Side-chain requirements for a nanobody against an actinomycete cupin protein

The site on this cupin domain-containing protein from Actinomycetes poses a problem of mixed chemistry. It consists mostly of strands, on which aliphatic side chains and a tyrosine lie among acidic residues and an arginine. A binder has to cover the nonpolar surface while accommodating charges of both signs.

Target sequence: MSDENTGSTGEIQLDNGVFRVTRWTIQPNGVIPMHKHEYEYVVIPMVTDAMHVRNSDGTSIVADLEAGVSYTRAAGSEHEVSNPDGTDDIVFVEVERL

Starting nanobody (VHH) sequence: QVQLVESGGGLVQAGGSLRLSCAASGRTFSIQNMGWFRQAPGKERESVAAIFVRSGRAHYADSVKGRFTISRDNSKNTVYLQMNSLKPEDTAVYYCAADDSPASSSADEYDYWGQGTQVTVSS

Computed backbone of the complex, before any changes:
């Protein structure tokens, strides 16, 4: 669901019951609000940028994303991600293993 | 598949310096974040410093900013923690940690850990 109040959009590109692939865009000052991932997933940055991550326990980091350099996140990860200092969109693809 | 080995801990007087080293070996190609955590008796393990392997950008806990410097030797998969102006409250076991995610910040998010090295700062 796209939410103009957050400044982020998720576009589901495919869902075949085994993999669900979503492209996320976070506009300058946008946020993907606190959410919990049910499944483990791969993140594939489409741009080189800094993404702000705040976990549900209050810990945080400014993550250095590099275009094309993928990483994984565990099922059960719960966080908010944002682009508070950005002048450009943050764009990444998430591949969930259902 | 990744092994981390710390060295350089010891006993030092307040105001002194120590340099910790952490060598990573094994399947290190996917590591994007390396850093140091510490745990004092009766306290929770806390982040001290971390460095992004590819960019070299570092981040620090407020309690150590200006006194500690994390750095990396790209050719050796080794990170260092230069600890200056040490205080008794820096006394702790220091753990090297590594992860394949640039978004990992808390101890629970890091996959790989060393066995720890004791740092003791006497007054």
């Amino acid at each position: 669901m796209s939410d103009e109040n957050t400044g982020s959009t998720g576009e589901i590109q495919l869902d075949n019951g085994v993999f669900r692939v979503t492209r996320w865009t976070i506009q300058p000052n946008g946020v993907i609000p606190m959410h919990k991932h049910e499944y483990e997933y791969v993140v594939i940055p489409m741009v080189t940028d800094a993404m702000h991550v705040r976990n549900s326990d209050g810990t945080s980091i400014v993550a250095d994303l590099e275009a094309g350099v993928s990483y994984t996140r565990a099922a059960g990860s719960e966080h908010e991600v944002s682009n508070p200092d950005g002048t450009d969109d943050i764009v990444f693809v998430e591949v969930e293993r259902l | 598949q990744v092994q981390l080995v710390e060295s350089g801990g010891g006993l030092v007087q307040a105001g002194g310096s120590l340099r910790l080293s952490c060598a990573a070996s094994g399947r290190t190609f996917s590591i994007q974040n390396m850093g140091w955590f510490r745990q004092a008796p009766g306290k929770e393990r806390e982040s001290v410093a971390a460095i992004f392997v590819r960019s070299g950008r570092a981040h620090y806990a407020d309690s150590v900013k200006g006194r500690f410097t994390i750095s990396r030797d790209n050719s050796k998969n080794t990170v260092y923690l230069q600890m200056n102006s040490l205080k008794p409250e820096d006394t702790a076991v220091y753990y090297c940690a590594a992860d394949d995610s640039p978004a990992s910040s808390s101890a629970d998010e890091y996959d790989y850990w060393g066995q720890g090295t004791q740092v003791t700062v006497s007054s």

All structures and outcomes described here are computed predictions, and none has been checked by experiment. Residues are numbered sequentially along each chain, without an antibody numbering scheme.

At the start, the binder's CDR2 loop faces target Asp64 and Glu66, CDR3 lies against target Ile61, Tyr71 and Arg73, and CDR1 reaches target Ser70. Each design introduces a pair of binder mutations into the parent, meaning the best design so far.

Design 1. Here Ser101His with Glu109Asp sharply lowers predicted binding. In the parent, binder Ser101 rests against target Tyr71, and binder Glu109 forms a salt bridge with target Arg73. The variant cannot be placed reliably on the target. Histidine may crowd the tyrosine, or the shorter aspartate may fall short of the arginine. The parent is kept.

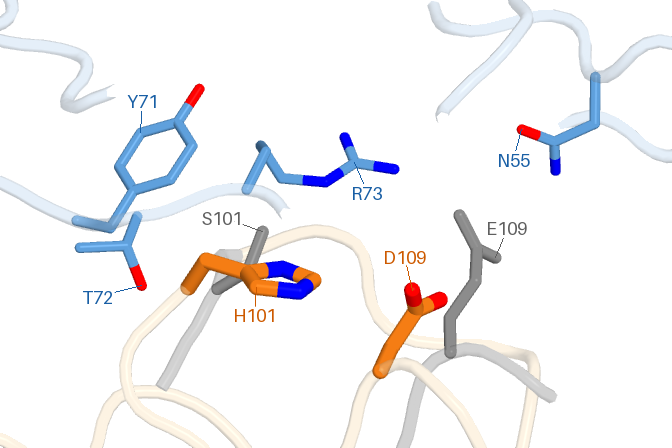
Ser101His and Glu109Asp near target Tyr71 and Arg73, with old side chains in gray, new ones in orange and target residues in blue. In every panel, a dashed line is a polar contact in that particular model; some don't hold up in repeat predictions, and the text doesn't count them.

Design 2. The change is Arg54Lys with Ser101Gly, and the binder's predicted hold is much looser. Binder Arg54 originally lies against target Glu66 and Val69 and pairs with the glutamate's charge. Lysine keeps the charge without the flat guanidinium group, while glycine removes the side chain that meets target Tyr71. Either could matter, but no dependable complex emerges, and the parent stays.

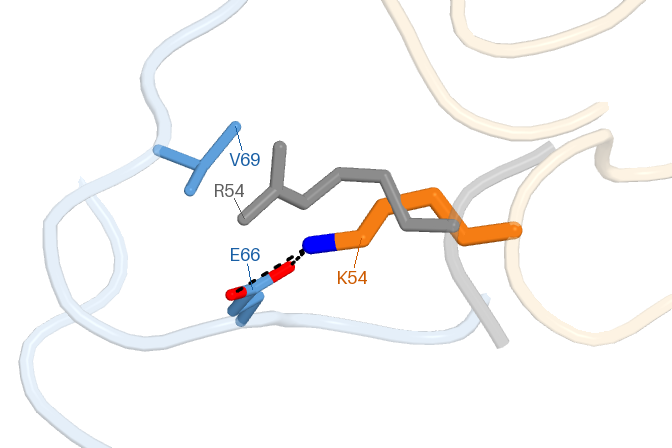
Arg54Lys beside target Glu66 and Val69.

Design 3. For Gln32Leu with Arg57Ile, modelled binding deteriorates greatly relative to the parent, which is retained. Binder Gln32 and Arg57 hydrogen-bond to the target backbone at Ser70 and Val62, respectively, and the arginine also forms a salt bridge with target Asp64. The new binding geometry is uncertain, but hydrocarbon side chains can supply none of these bonds, which plausibly explains the loss.

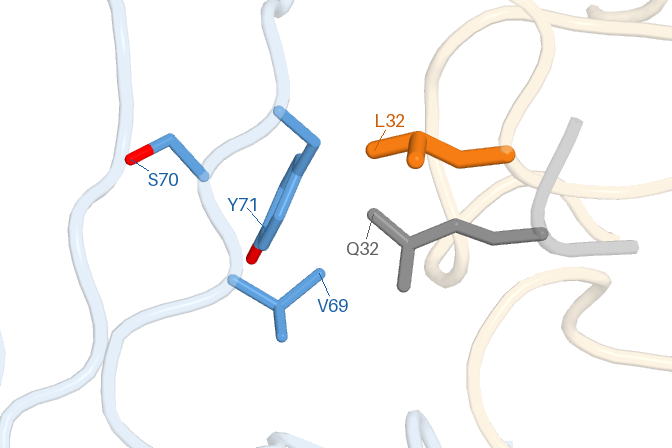
Gln32Leu beside target Val69, Ser70 and Tyr71.

Design 4. Binding is evaluated for Ser105Asp with Ser106Thr, which is predicted to hurt it. Binder Ser105 hydrogen-bonds to target Asn55 and touches target Ile61, whereas aspartate keeps only the isoleucine contact. Binder residue 106 merely grazes target Thr59 in either form. A charge beside nonpolar surface may be costly, since a carboxylate gives up its water reluctantly. Neither mutation is kept.

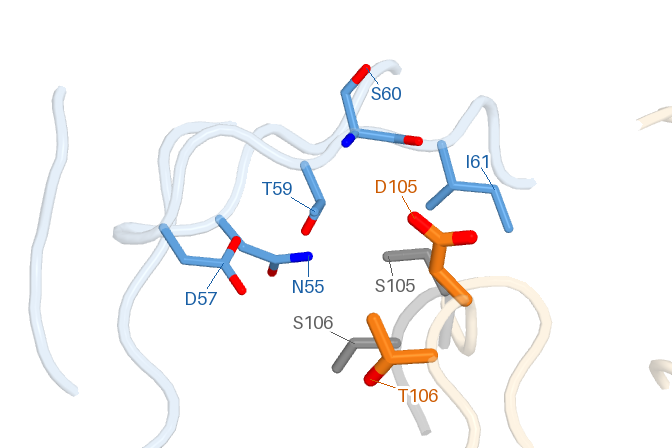
Ser105Asp and Ser106Thr near target Asn55, Thr59 and Ile61.

Design 5. Arg57Lys with Pro102Trp is a large loss for predicted binding. In the parent, binder Pro102 sits against target Ala63 and Tyr71, and binder Arg57 engages target Val62 and Asp64. The variant has no trustworthy placement. Tryptophan may be too large for the proline's space, and lysine may not reproduce arginine's spread of hydrogen bonds. The parent stands.

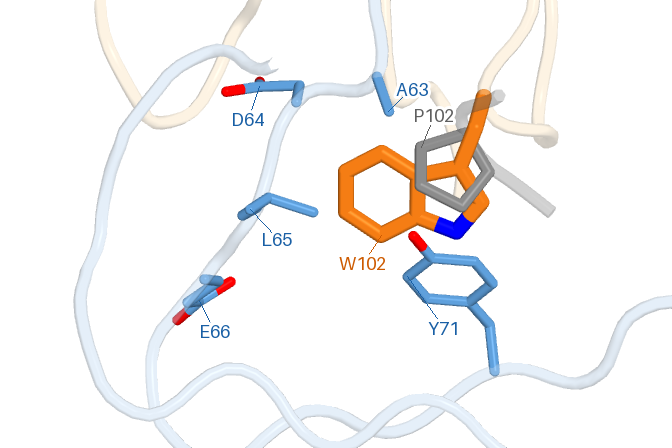
Pro102Trp near target Ala63, Asp64 and Tyr71.

Design 6. Here Ser104Asp with Ser105Asn greatly lowers expected binding. Binder Ser104 only brushes target Ile61 and Arg73, while binder Ser105 bonds to target Asn55. An aspartate could in principle pair with the arginine, but no reliable complex supports this. Larger polar groups may fit poorly beside the isoleucine, and both mutations are dropped.

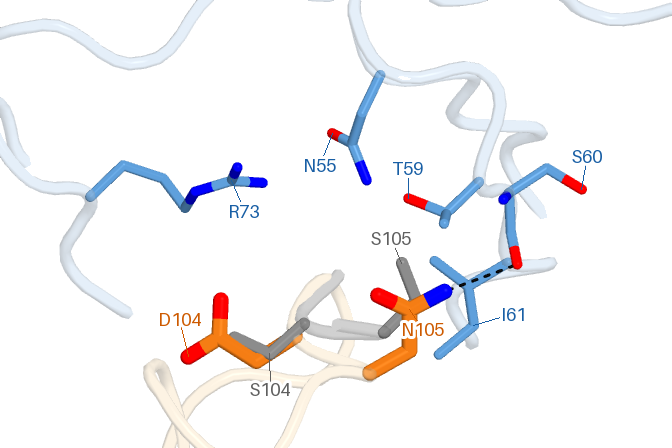
Ser104Asp and Ser105Asn near target Asn55, Ile61 and Arg73.

Design 7. With the change to His59Phe and Ser101Gln, the modelled hold on the target becomes far looser. The parent places binder His59 against target Ile61 and binder Ser101 against target Tyr71. Phenylalanine removes the ring nitrogens, and glutamine needs more room than serine. The new contacts are too uncertain to separate these effects, and the parent continues.

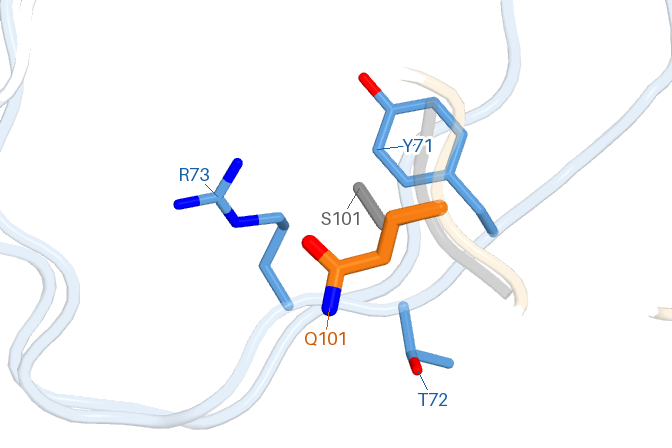
Ser101Gln beside target Tyr71, Thr72 and Arg73.

Design 8. For Asp100Met with Pro102His, predicted binding deteriorates severely against the parent. Binder Asp100 has only marginal contact with target Tyr71, whereas binder Pro102 lies against that ring and target Ala63. The variant's position is unresolved. Replacing proline may both disturb a compact nonpolar contact and relax the shape of CDR3. Neither mutation carries forward.

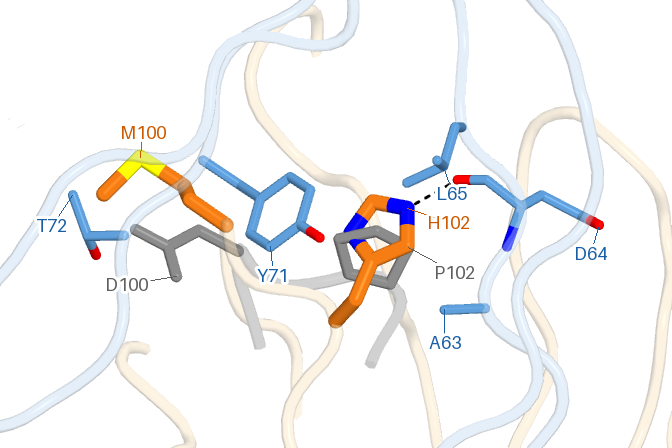
Asp100Met and Pro102His near target Ala63, Tyr71 and Thr72.

Design 9. Binding is computed for His59Pro with Ala103Lys, which hurts it badly. Binder Ala103 lightly touches target Val53, Ile61, Ala63 and Arg73, so lysine would bring a long, positive side chain among nonpolar groups and a like charge. Proline removes the histidine ring that meets target Ile61 and may distort the binder backbone. Without a credible complex, both explanations are inferences. The parent remains.

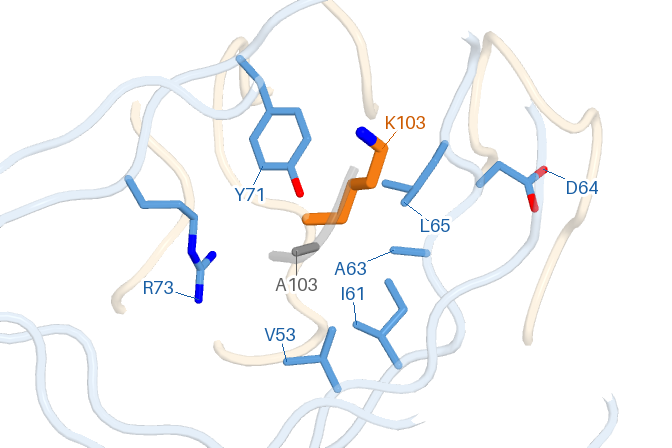
Ala103Lys, overlaid on the parent's pose, among target Val53, Ile61, Ala63 and Arg73.

Design 10. Ser104Ala with Ser105Ala is a gain for predicted binding. Binder residue 105 gives up its hydrogen bond to target Asn55 and now lies against target Thr59 and Ser60 as well as Ile61. Binder Ala104 remains peripheral. Small nonpolar side chains may let the loop settle against this strand without the cost of stripping water from hydroxyl groups. This design becomes the parent.

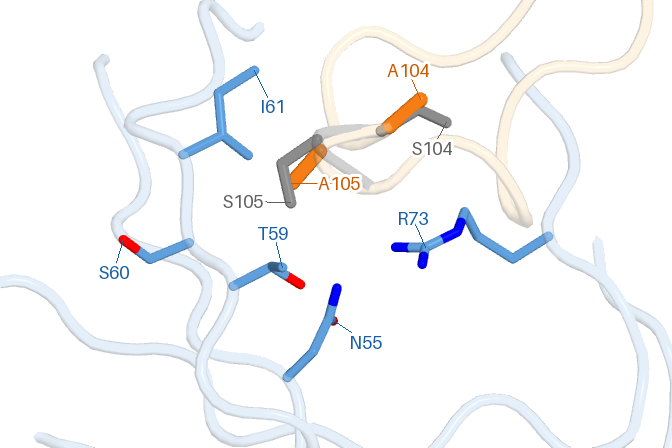
Ser104Ala and Ser105Ala near target Asn55, Thr59, Ser60 and Ile61.

Design 11. Here Ser101Thr with Ser106Met steeply lowers modelled binding. In the new parent, binder Ser106 rests on target Thr59, and binder Ser101 still meets target Tyr71. Both mutations add bulk where the chains already touch, so crowding is possible, although the variant gives no dependable structure in which to check it. The parent is kept.

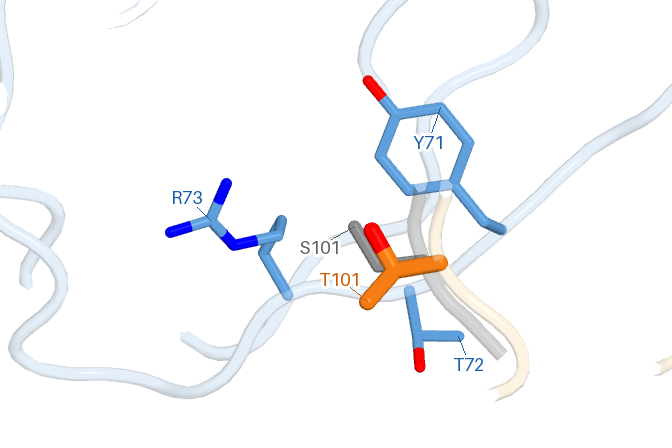
Ser101Thr beside target Tyr71, Thr72 and Arg73.

Design 12. The change is Phe52Ile with Ser55Thr, and the predicted hold is tighter. Binder Ile52 keeps contact with target Ala63 and Asp64 but leaves Ile61. Binder Thr55 preserves the hydrogen bond to target Asp64 and adds packing against it. Elsewhere, binder Arg54 gains a bond to the backbone of target Leu65, and binder Arg57 and Asp100 settle against target Asp64 and Tyr71, respectively. Binder Arg54 loses contact with target Val69, binder Ala105 leaves target Thr59, and binder Arg57 loses its bond to the target backbone. The pair may reseat CDR2 more closely around the aspartate. Both mutations join the two alanines in the new parent.

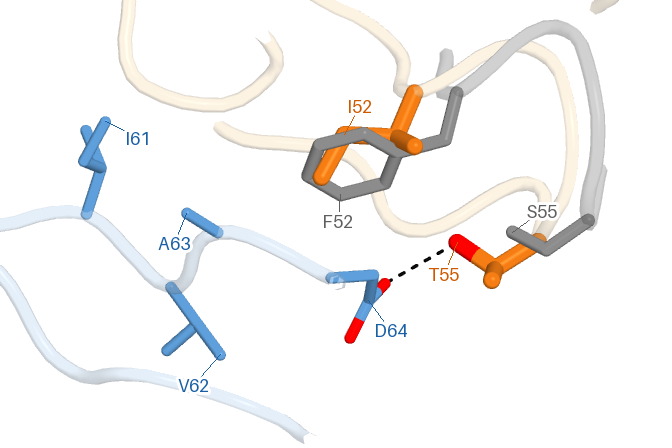
Phe52Ile and Ser55Thr beside target Ile61, Ala63 and Asp64.

Design 13. For Arg54Phe with His59Tyr, expected binding deteriorates relative to the parent, which stays. Binder Tyr59 reproduces the histidine's current contacts with target Ile61 and Val62. Binder Phe54 lies against target Asp64 and Glu66 but forfeits the Glu66 salt bridge and the Leu65 backbone bond, a likely cost. Binder Ile52 also loses its packing, and the backbone of binder Ala103 no longer bonds to target Arg73.

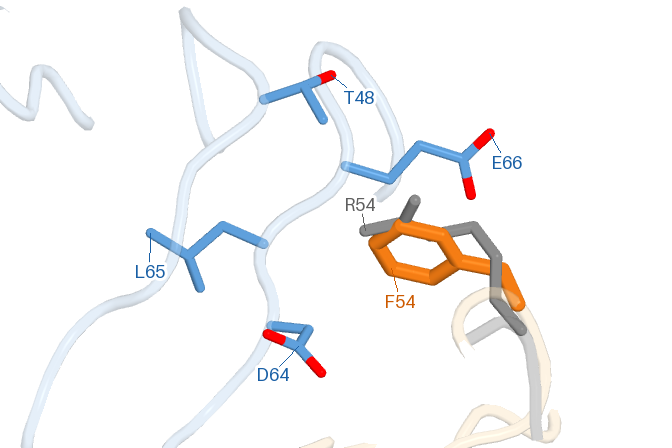
Arg54Phe beside target Asp64, Leu65 and Glu66.

Design 14. Binding is evaluated for Arg54Lys with Arg57Tyr, which is predicted to hurt it greatly. The parent's two arginines form salt bridges with target Glu66 and Asp64, respectively. Tyrosine removes one positive charge and lysine reshapes the other, probably leaving a poorer match to this acidic patch. No reliable binding geometry is found, and the pair is discarded.

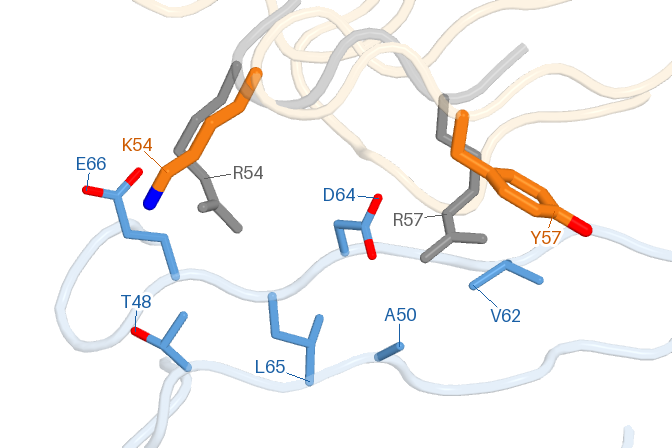
Arg54Lys and Arg57Tyr near target Val62, Asp64 and Glu66.

Design 15. Asp100His with Ser101Pro is a loss for computed binding. Binder Asp100 by now contacts target Tyr71 and hydrogen-bonds to the backbone and side chain of target Thr72, whereas histidine only skims both residues. Binder Pro101 keeps the tyrosine contact and adds target Arg73. Binder Arg54 and Pro102 gain bonds to the backbone of target Asp64, but binder Gln32 and Ile52 lose their contacts. The losses apparently outweigh the gains, and the parent stands.

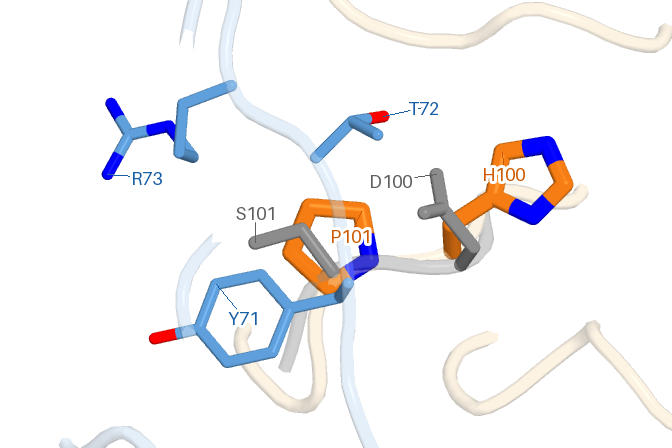
Asp100His and Ser101Pro beside target Tyr71, Thr72 and Arg73.

Design 16. Here Gln32Val with Ala103Trp strongly lowers predicted binding. Valine cannot replace the hydrogen bond from binder Gln32 to the backbone of target Ser70. Binder Ala103 bonds to target Arg73 through its own backbone, which a bulky indole might push out of position. The variant's contacts remain undetermined, and the parent is retained.

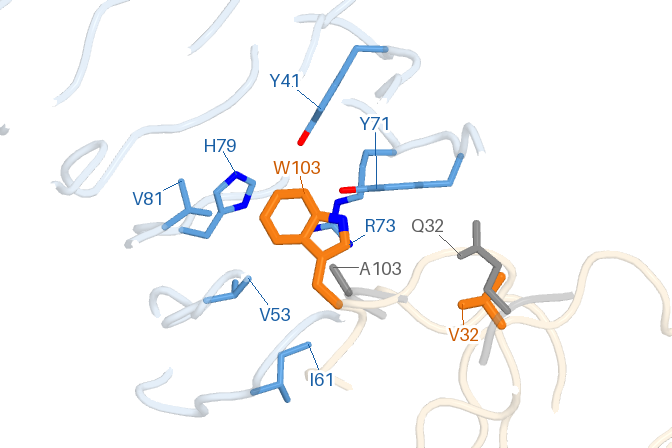
Gln32Val and Ala103Trp with target Val53, Ile61, Tyr71 and Arg73.

Design 17. The change to Arg57Leu and Ala103Arg leaves the modelled hold much looser. Leucine cannot form the salt bridge with target Asp64. The new arginine would sit near target Arg73, where repulsion or crowding could break the backbone bond made by binder Ala103. The complex is too uncertain to confirm either cause, and neither mutation is kept.

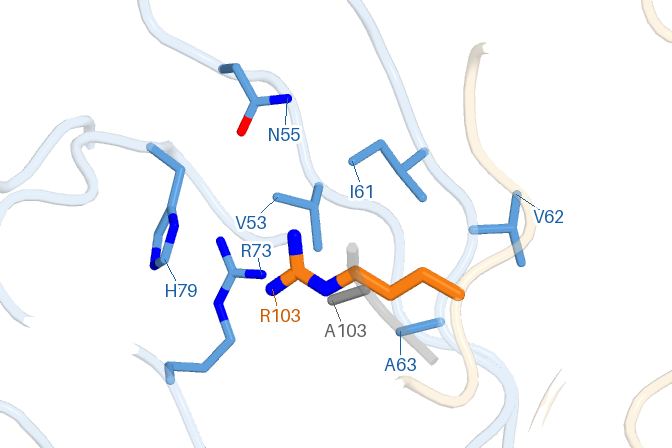
Ala103Arg among target Val53, Ile61 and Arg73.

Design 18. For Thr55Pro with Ala103Val, predicted binding falls far below that of the parent, which remains in place. Proline lacks the hydroxyl through which binder Thr55 bonds to target Asp64, and it constrains the CDR2 backbone. Valine adds branching near target Arg73. With no secure placement for the variant, it is unclear whether this modest enlargement would be harmful alone.

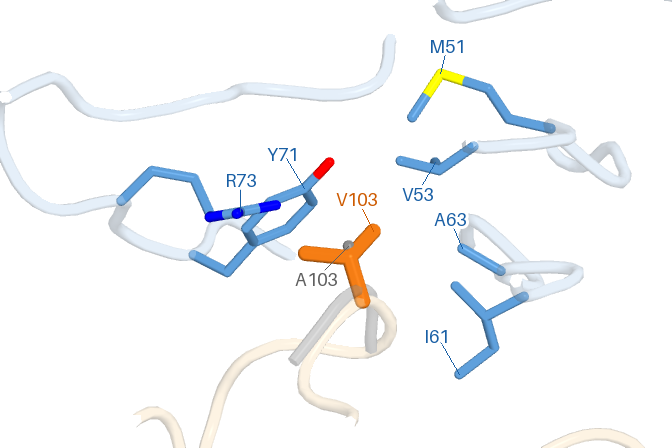
Ala103Val among target Val53, Ile61, Ala63 and Arg73.

Design 19. Binding is computed for Ile52Leu with His59Asp, which neither clearly helps nor hurts it. Binder Leu52 retains contact with target Ala63 and Asp64. Binder Asp59 loses the histidine's packing against target Ile61 and Val62 and its bond to the Val62 backbone, and just grazes target Ser60. Binder Arg54 and Asp100 also shed contacts. New packing of binder Arg54 against target Val69, and of binder Ala105 against target Thr59 and Ser60, may compensate. The parent is kept.

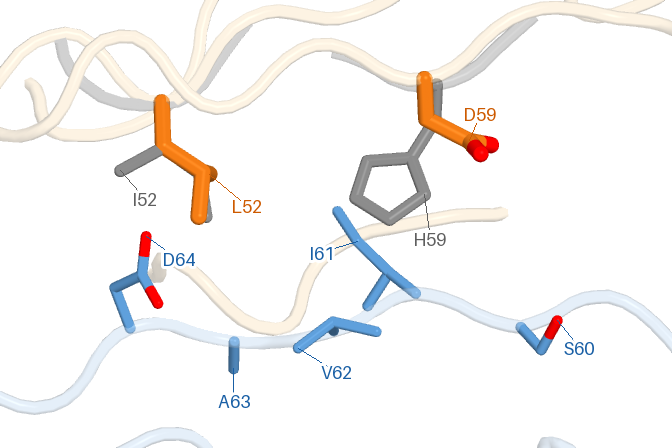
Ile52Leu and His59Asp beside target Ser60, Ile61, Val62, Ala63 and Asp64.

The best overall is design 12, which carries Phe52Ile, Ser55Thr, Ser104Ala and Ser105Ala. Its predicted binding is far better than that of the starting nanobody, and its interface is modelled with confidence.

Final sequence: QVQLVESGGGLVQAGGSLRLSCAASGRTFSIQNMGWFRQAPGKERESVAAIIVRTGRAHYADSVKGRFTISRDNSKNTVYLQMNSLKPEDTAVYYCAADDSPAAASADEYDYWGQGTQVTVSS

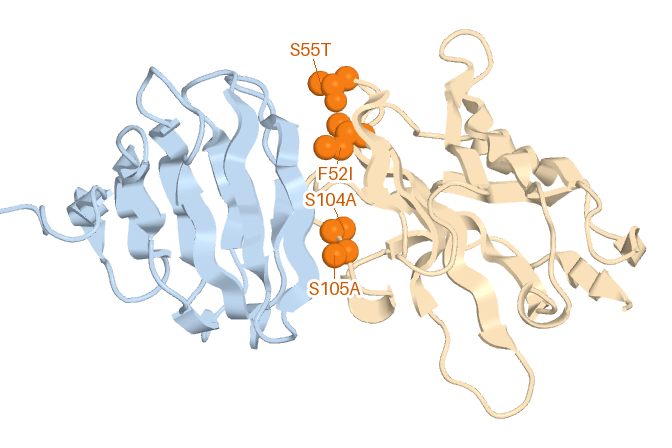
The whole final complex, with the target in pale blue, the binder in pale orange and the side chains that differ from the start as orange spheres.

Because all mutations come in pairs, the preferences at single positions are inferences. In CDR2, the predictions favor binder Arg54 and Arg57 opposite target Glu66 and Asp64, with threonine at binder position 55 adding a hydrogen bond and packing at the aspartate. A medium-sized aliphatic side chain suits binder position 52. Binder His59 contacts target Ile61 and Val62 but appears replaceable in at least one combination.

In CDR3, the predictions favor compact residues: binder Ser101 and Pro102 against target Tyr71, binder Ala103 with its backbone bonded to target Arg73, and alanines at binder positions 104 and 105, although these last two are not among the main final contacts. Polar partners complete the interface, with binder Gln32 at the backbone of target Ser70, binder Asp100 at target Thr72 and binder Glu109 at target Arg73.

The predictions disfavor designs that replace either CDR2 arginine, remove those polar partners, enlarge binder residues 101 to 103, or put larger polar groups at binder positions 104 and 105. What they favor against this target is a binder with arginines at the acidic patch and small side chains across the neighbouring nonpolar surface.